# Substitutions in a minibinder designed against CarQ

The target is the RNA polymerase sigma factor CarQ from Planctomycetes bacterium Pan216.

Target sequence: MLAHQFCELYNQHRQSLFAYLYSLVTDRVTAEDLLQETSLVMWREFDQFEPGTNFLAWARQVAFNRVRECRRRRQREGMVFSEEVVRQLADERAKMDRHLQDRWDQFQQCLTKLRDQDAELIDLYYANDATAEEVCQQTGRGIHAIRKAIKRIRRSLFECVGRNLPGRASS

Starting binder sequence: SRVKRTLVRLLAKYSPSLINRFLIFLRIYPSDEEVIYVFLQAFKEFSPENRKKVIKRLEKAKKEAEDDPEDVATFQDIIDRARAL

Structure prediction before any mutation:
């Protein structure tokens, strides 16, 4: 049955298709709406899909066409954004791309700022060959205390990265 | 993007300390699909031996997160996606 075959293939690839759509737009809500629209088009055109060929490649082509149509629809409906709005959208996308690199760079800087005790603990805790027993023995702490300390260190790293992202004067 | 390709290339060289730092980075941004994507692309380039080591570390991270069902589900999803590669 075509419906059963479609649902099985779609469910198999849904997450990859969403990641593809999200990479093409800056907004998660828009990506979710486009995924829904893409799935409807895919279902409508599924009888034209040749079984045994690459389903994900076909799905991505449908998704790409939906992104282009979404942009054209917004233009036709008189939703031509002002130059300020278009620039702001472009700036937000550039910030998303910069944010990954900036977060990674700041994260590594923040690691160097950890207290010696915290840096040692996080190295032991994440070591490839360390057991929970070894961590407990080397620190003299129970596993619950170690997990609590690791959660505190992760929160501290998250906050440190946030404080040091570009655009923060003297903070 | 260029940033993603650069990070993938660095992680693919497989340095234990760099992998350690990236896994900690993933833990502070556990639902970030861009971070997960970079990890999975680098994982594709690992030797079979290094894949086993990284999977073992992901299983350890999942076990240590056992009090948080969302983190457990996140790590299980990453493990499943990595094993499918």
């Amino acid at each position: 049955m075509l419906a059963h075959q479609f649902c099985e293939l779609y469910n198999q690839h849904r997450q990859s298709l969403f990641a593809y759509l999200y990479s093409l737009v800056t907004d998660r809500v828009t990506a979710e709406d486009l995924l829904q629209e893409t799935s409807l088009v895919m279902w409508r055109e599924f009888d034209q899909f040749e079984p045994g060929t690459n389903f994900l490649a076909w799905a991505r082509q449908v998704a790409f066409n939906r992104v282009r149509e979404c942009r054209r629809r917004r233009q036709r409906e008189g939703m031509v954004f002002s130059e300020e709005v278009v620039r702001q959208l472009a700036d937000e996308r550039a910030k998303m791309d910069r944010h990954l690199q900036d977060r990674w760079d700041q994260f590594q800087q923040c690691l160097t700022k950890l207290r010696d005790q915290d840096a040692e603990l996080i190295d032991l805790y994440y070591a490839n060959d360390a057991t929970a027993e070894e961590v407990c023995q080397q620190t003299g702490r129970g596993i619950h205390a170690i997990r609590k300390a690791i959660k505190r260190i992760r929160r501290s790293l998250f906050e440190c990265v946030g404080r040091n992202l570009p655009g923060r004067a003297s903070s | 993007s260029r940033v993603k390709r650069t990070l993938v290339r660095l992680l693919a060289k497989y340095s234990p300390s760099l992998i350690n730092r990236f896994l900690i980075f993933l833990r502070i941004y556990p639902s970030d699909e861009e971070v997960i994507y970079v990890f999975l692309q680098a994982f594709k380039e690992f030797s079979p031996e290094n894949r086993k080591k990284v999977i073992k570390r992901l299983e350890k991270a999942k076990k240590e997160a056992e009090d948080d069902p969302e983190d457990v589900a996140t790590f299980q999803d990453i493990i499943d996606r990595a094993r499918a590669l």

All structures and effects on binding described here are computational predictions, and none has been tested by experiment.

1. The starting binder, the first parent, receives K to H at position 60 and K to R at position 63. K60 hydrogen-bonds to the target backbone at Y125, A127 and A130, while K63 grazes target R147. The predicted effect is neutral, and the parent is kept. In a shifted pose, H60 only brushes Y125 and R63 has no stable partner, suggesting that the lysine's hydrogen bonds are dispensable.

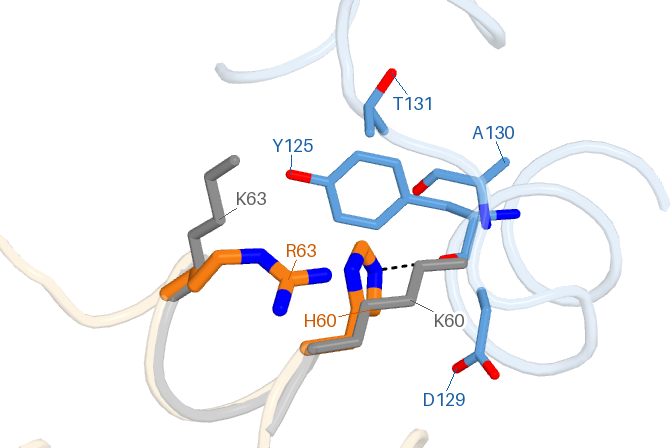
K to H at position 60 and K to R at position 63 near target Y125, D129, A130 and T131, with old side chains gray, new ones orange and target residues blue. Throughout, dashed lines are the polar contacts of just the one model drawn; only those that persist from model to model count as bonds in the text.

2. This mutant combines K to E at position 4, L to K at 7, I to M at 24 and D to M at 32. K4 grazes target L100, L7 rests on L100 and W104, I24 sits against F107, I122 and Y126, and D32 forms a salt bridge with R103. The mutant is expected to be a much weaker binder and is dropped. No reliable pose emerges. Placing a charge against a hydrophobic surface and removing a salt bridge are both plausible costs.

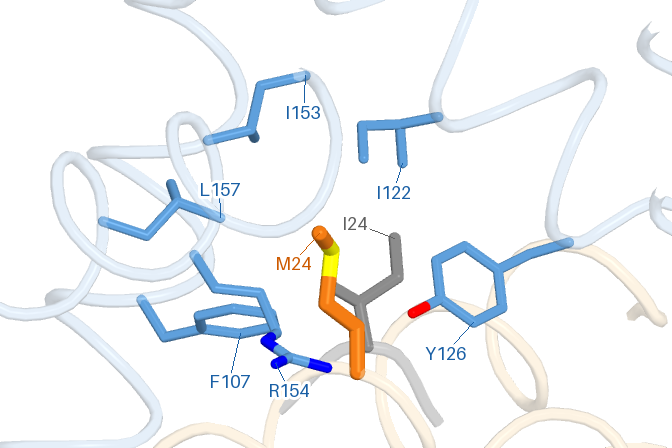
I to M at position 24, with target F107, I122 and Y126.

3. The substitutions are Y to R at position 29 and D to E at 32, in the loop after binder helix 2. Y29 lies against target R103 and F158, and D32 pairs with R103. By the model, the mutant is far less likely to bind, so the parent stays. Its placement on the target is uncertain. Arginine would replace an aromatic contact with a positive charge beside R103, and the longer glutamate may fit the salt bridge poorly.

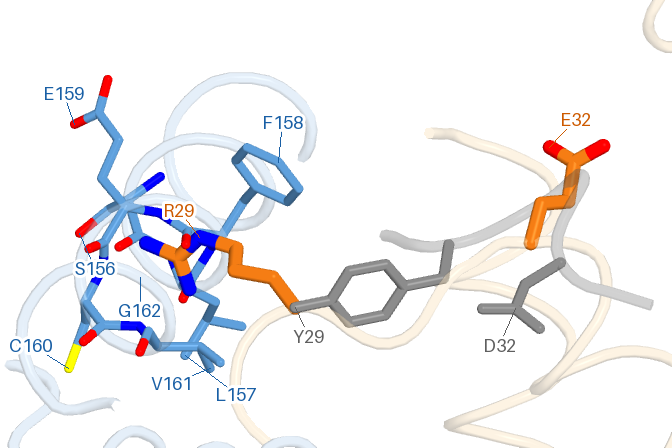
Y to R at position 29 and D to E at 32, overlaid on the earlier pose near target L157, F158 and V161.

4. The binder takes L to V at position 7 and R to E at 81. L7, in helix 1, contacts target L100 and W104; R81, in helix 5, has no stable partner. The pair is expected to reduce affinity and is not retained. V7 merely skims target Q101, E81 stays free, and the shifted binder loses contacts with target Y125, N128 and R154. Valine may be too short for the hydrophobic surface, although the charge reversal could also contribute.

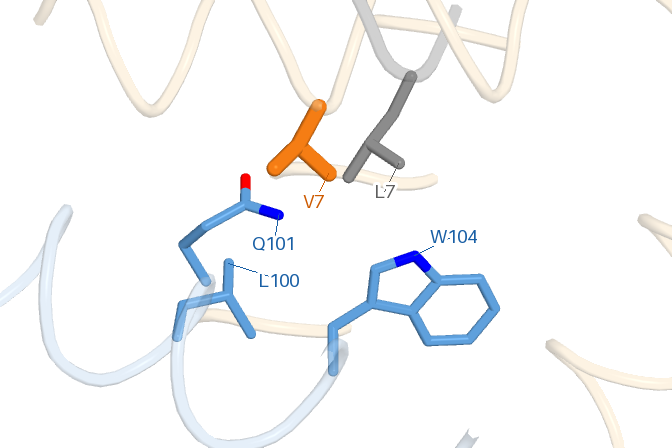
L to V at position 7, with target L100, Q101 and W104.

5. This mutant carries V to F at position 3, L to M at 18, F to Y at 25 and R to Y at 27. V3 touches target Q101, L18 touches W104, F25 nestles among L100, R103, W104 and F107, and R27 lies against the like-charged R154. The predicted effect is negative, and the parent stands. F3 and M18 reach more of the target, Y25 adds a hydrogen bond to the W104 backbone, and Y27 moves to Y126, while binder L7 leaves L100. These contacts do not readily explain the decline, though burying a hydroxyl at position 25 may be costly.

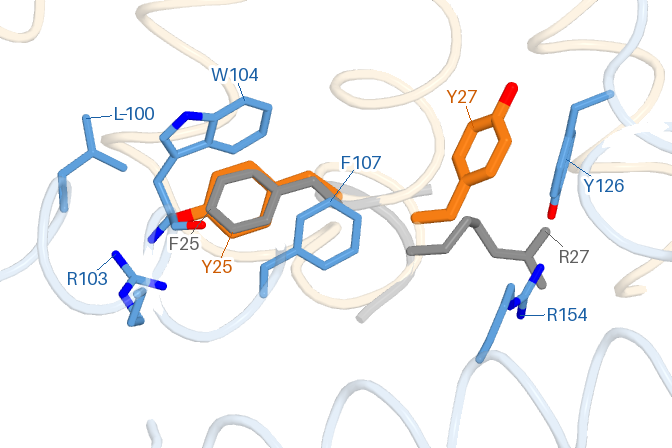
F to Y at position 25 and R to Y at 27, with target L100, R103, W104, F107, Y126 and R154.

6. The substitutions are L to E at position 10, in helix 1, and E to P at 33, at the start of helix 3. Neither original residue contacts the target steadily. The mutant is expected to be a stronger binder and becomes the parent. E10 remains free, P33 just grazes target Y22, and the salt bridges from binder E64 and E66 to target R147 disappear. The contacts do not account for the gain, which may arise within the binder itself.

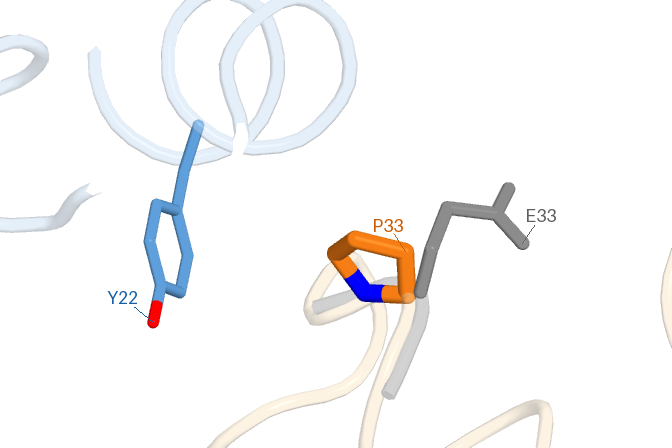
E to P at position 33, beside target Y22.

7. The binder receives L to V at position 18, F to L at 25, V to A at 35 and V to T at 38. L18 touches target W104, F25 spans L100, R103, W104 and F107, and both valines graze L100, with V35 also near R103. The set is expected to reduce affinity and is discarded. V18 keeps W104, and A35 and T38 settle against L100, but L25 retains only W104 and F107. Together with mutant 5, this suggests that phenylalanine fits the site particularly well, though neither mutant isolates it.

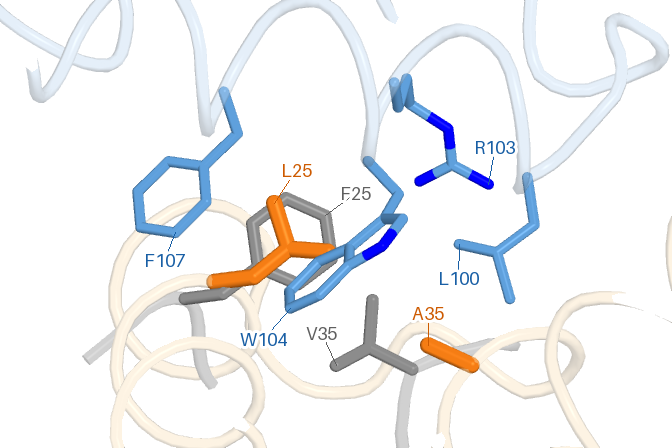
F to L at position 25 and V to A at 35, with target L100, R103, W104 and F107.

8. This mutant pairs F to H at position 22 with P to V at 30. F22, in helix 2, leans on target W104, while the loop residue P30 has no lasting contact. The model makes it less likely to bind, and the parent is kept. H22 still meets W104 and V30 stays free, but binder V3 and L7 lose their hold on target L100, Q101 and W104. Whether this movement causes the decline is unclear.

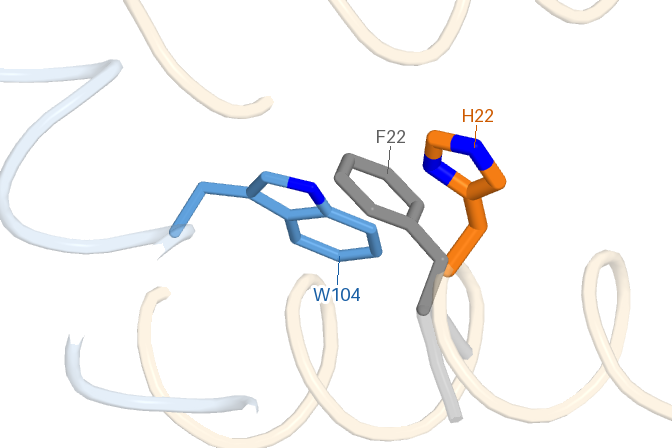
F to H at position 22, beside target W104.

9. P to V at position 30 is now combined with K to E at 53, in helix 4. Neither parent residue has a stable target partner. Predicted affinity is essentially unchanged, so neither substitution is adopted here. E53 comes against target D129, an unpromising meeting of like charges, and binder K4 replaces L7 on target L100. V30 again makes no contact and appears tolerable in this setting.

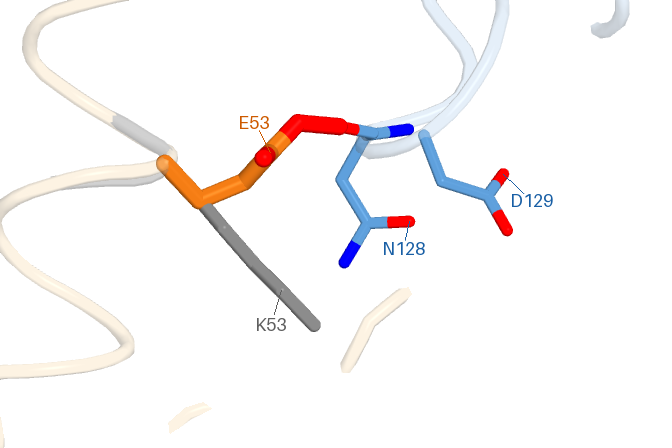
K to E at position 53, with target N128 and D129.

10. The substitutions are Y to I at position 29 and E to M at 64. Y29 contacts target R103 and F158, while E64, in helix 4, touches and hydrogen-bonds to Y125. The predicted effect is strongly negative, and the parent remains. I29 keeps R103 but loses F158. M64 lies against target Y125 and A132, with backbone hydrogen bonds to Y125 and R147. As in mutant 3, removing the ring at position 29 accompanies a large decline, suggesting that its contact with F158 matters.

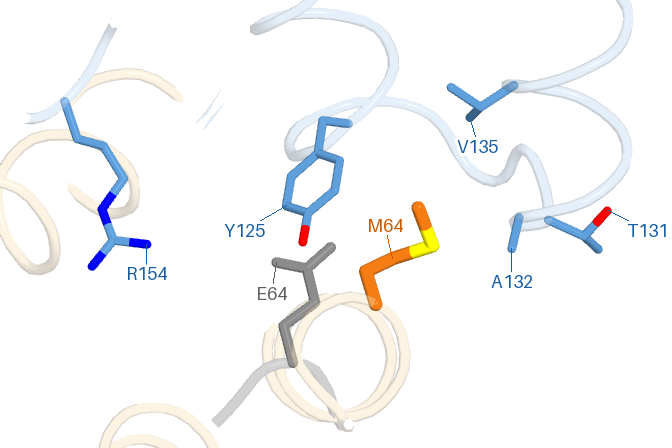
E to M at position 64, with target Y125, T131 and A132.

11. Helix 4 takes R to E at position 57 and K to E at 60. R57 hydrogen-bonds to the target backbone at Y126, and K60 does so at Y125 and A130. The mutant is expected to bind about as well as the parent, which is retained. Neither glutamate contacts the target steadily, while binder N20 gains a hydrogen bond to the Y126 backbone. This edge of the interface seems able to rearrange and do without either positive charge.

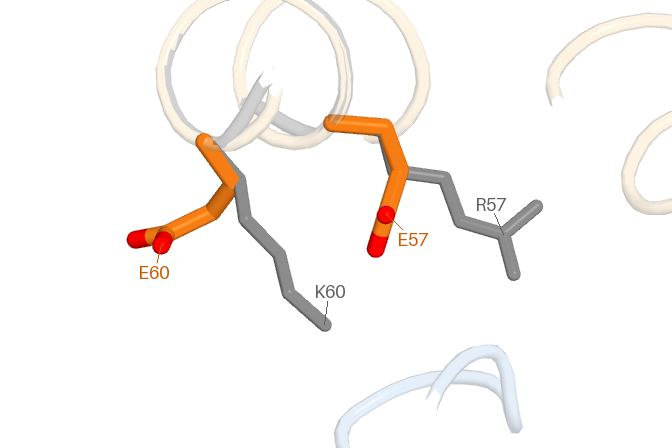
R to E at position 57 and K to E at 60, with no target residue close enough to be drawn.

12. This mutant combines F to H at position 22 with R to Q at 57. F22 rests on target W104, and R57 hydrogen-bonds to the Y126 backbone. The pair is expected to enhance affinity, and the mutant becomes the parent. H22 keeps W104, while Q57 lies against Y126 and hydrogen-bonds to the Y125 backbone. Binder V3 and L7 disengage as in mutant 8, so their contacts are apparently not essential. The opposite outcomes of these two mutants point toward the compact, polar Q57, although it is never tried alone.

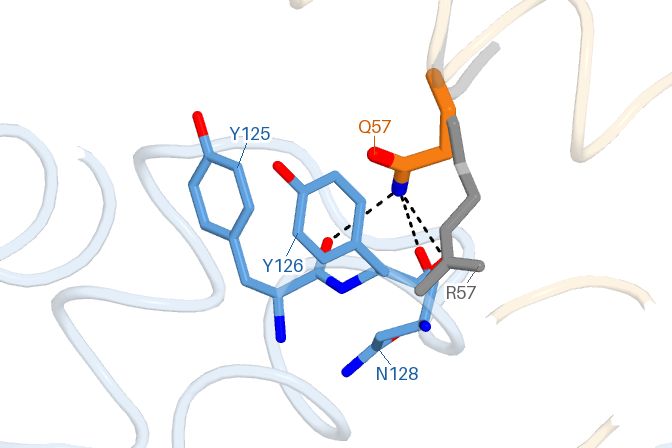
R to Q at position 57, with target Y125, Y126 and N128.

13. The binder receives I to R at position 19, P to V at 30, K to E at 53 and D to L at 71. Of the original residues, only K53 contacts the target, at D129. The predicted effect is positive, and this mutant is the new parent. R19 hydrogen-bonds to target N128 and the Y126 backbone. E53 touches N128 and bonds to the D129 backbone despite the like charge, while V30 and L71 remain free. Binder K56 gains a salt bridge with D129, and L23 reaches Y126. Since V30 and E53 together are neutral in mutant 9, R19 is a plausible but unproven source of the gain.

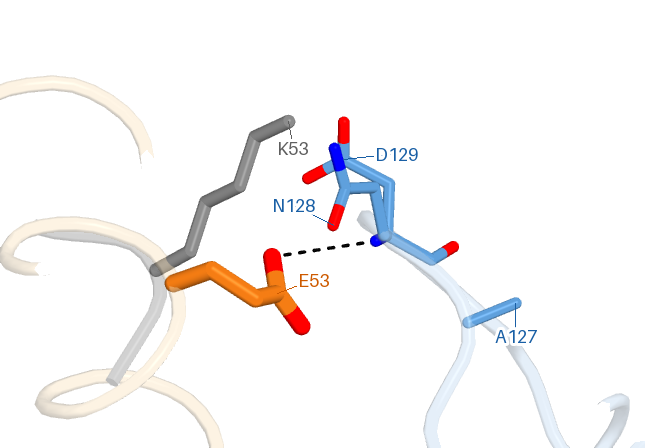
K to E at position 53, with target A127, N128 and D129.

14. The substitutions are P to G at position 16, L to Q at 18, I to M at 24 and E to K at 49. P16 touches target L111, I24 sits against F107, I122 and Y126, and L18 and E49 skim W104 and N128, respectively. A much weaker binder is predicted, and the parent is kept. G16 loses L111, Q18 still skims W104, M24 adds L111 and K49 meets N128. Binder Y14 loses its hydrogen bond to target D123. Glycine may loosen the loop before helix 2, and methionine, also present in mutant 2, may fit less snugly than isoleucine.

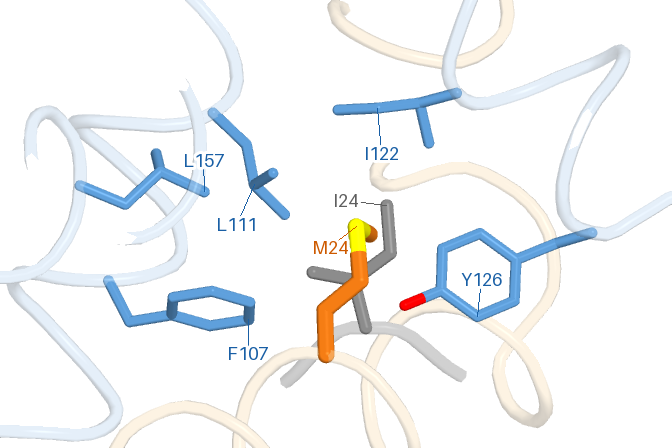
I to M at position 24, with target F107, L111, I122 and Y126.

15. This mutant carries R to Y at position 9 and Q to M at 57. R9, in helix 1, forms a salt bridge with target D116, and Q57 rests on Y126. The pair is expected to reduce affinity sharply and is set aside. Y9 finds no stable partner, M57 touches target Y125 and Y126, and the bond from binder Y14 to target D123 is again lost. Removing the charge that complements D116 is a likely cost, though M57 may share responsibility.

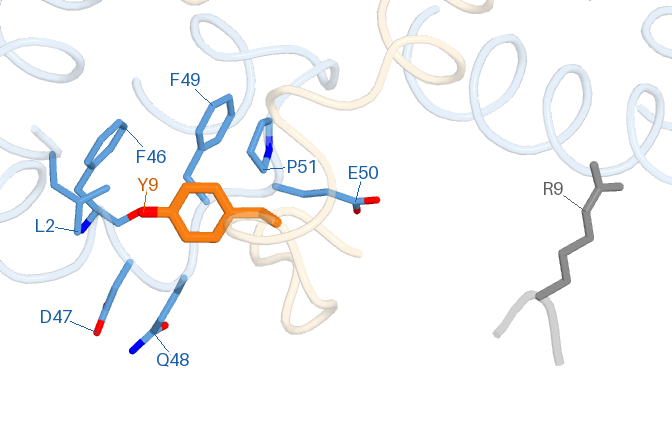
R to Y at position 9, with target residues L2 and F46 to P51 drawn.

16. The binder takes N to S at position 20 and D to N at 77. N20, in helix 2, lies against target Y126; D77, in helix 5, has no steady contact. The model rates the mutant less likely to bind, so the parent stays. S20 only brushes target Y126 and A127, N77 remains free, and binder Y14, P16 and R19 lose their links to D123, L111 and the Y126 backbone, respectively. Serine may be too small to keep this region seated.

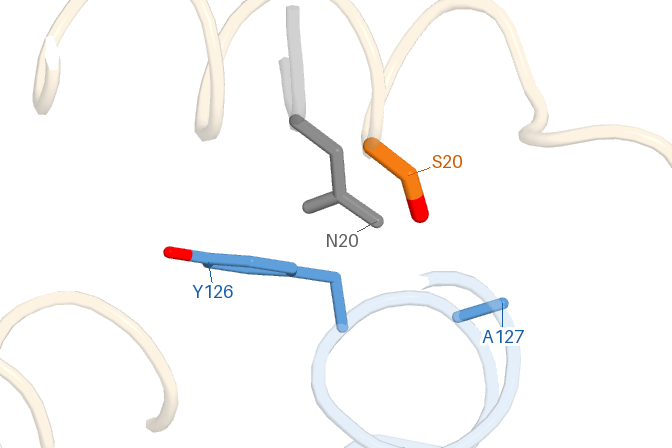
N to S at position 20, with target Y126 and A127.

17. Helix 3 receives P to I at position 33 and Y to F at 37. P33 has no stable partner in this parent, and Y37 grazes target S23 and R93. The predicted effect is negligible, and the parent is retained. Neither new residue contacts the target steadily, suggesting that the proline ring and the tyrosine hydroxyl contribute little here.

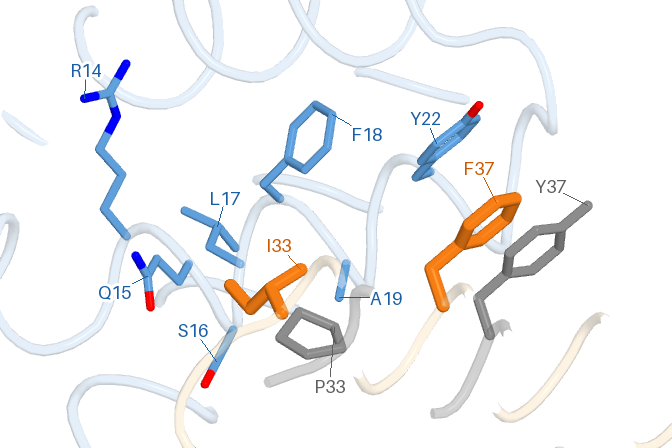
P to I at position 33 and Y to F at 37, with target Q15, A19 and Y22.

18. The substitutions are K to Y at position 60 and R to H at 81. K60 touches target Y125 and hydrogen-bonds to its backbone, while R81 is free. The mutant is expected to be a weaker binder and is not kept. Y60 makes no stable contact, H81 hydrogen-bonds to target Q15, and binder K56 and E64 lose their bonds to D129 and Y125. Because histidine and glutamate are tolerated at position 60 in earlier parents, tyrosine's bulk or the change at 81 is a likelier cause than loss of the lysine.

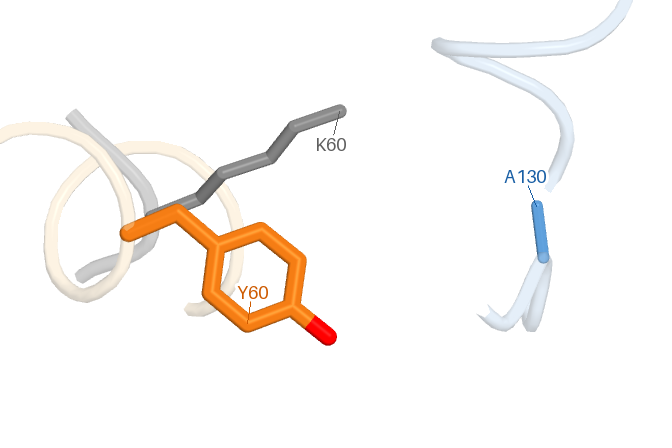
K to Y at position 60, near target A130.

The best design is mutant 13, which accumulates the substitutions of mutants 6, 12 and 13. It has a confidently modeled interface and is expected to be a much stronger binder than the starting design.

Final binder sequence: SRVKRTLVRELAKYSPSLRNRHLIFLRIYVSDPEVIYVFLQAFKEFSPENRKEVIKQLEKAKKEAEDDPELVATFQDIIDRARAL

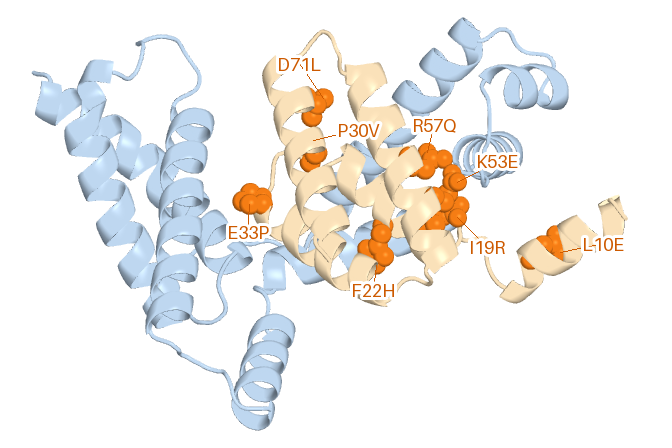
The final complex, with the target pale blue, the binder pale orange and side chains that differ from the start as orange spheres.

The predictions favor a hydrophobic core supplied by binder helix 2 and the following loop. It has isoleucine at 24 against target F107, I122 and Y126, phenylalanine at 25 against L100, R103, W104 and F107, isoleucine at 28 against F107, R154, L157 and F158, and tyrosine at 29 against R103 and F158. Around this core, they favor complementary charges, with binder R9, D32 and K56 facing target D116, R103 and D129. Polar side chains at 19, 20 and 57 suit the target segment from Y125 to N128, and binder Y14 hydrogen-bonds to target D123.

The modeled outcomes argue against replacing the rings at 25 and 29, placing methionine at 24, shrinking residues 16 or 20, or removing the charges at 9 and 32, although each inference rests on combined substitutions. Positions 33 and 37 appear more permissive, as does 60 with histidine or glutamate. Additional contacts alone do not reliably improve predicted affinity for this target.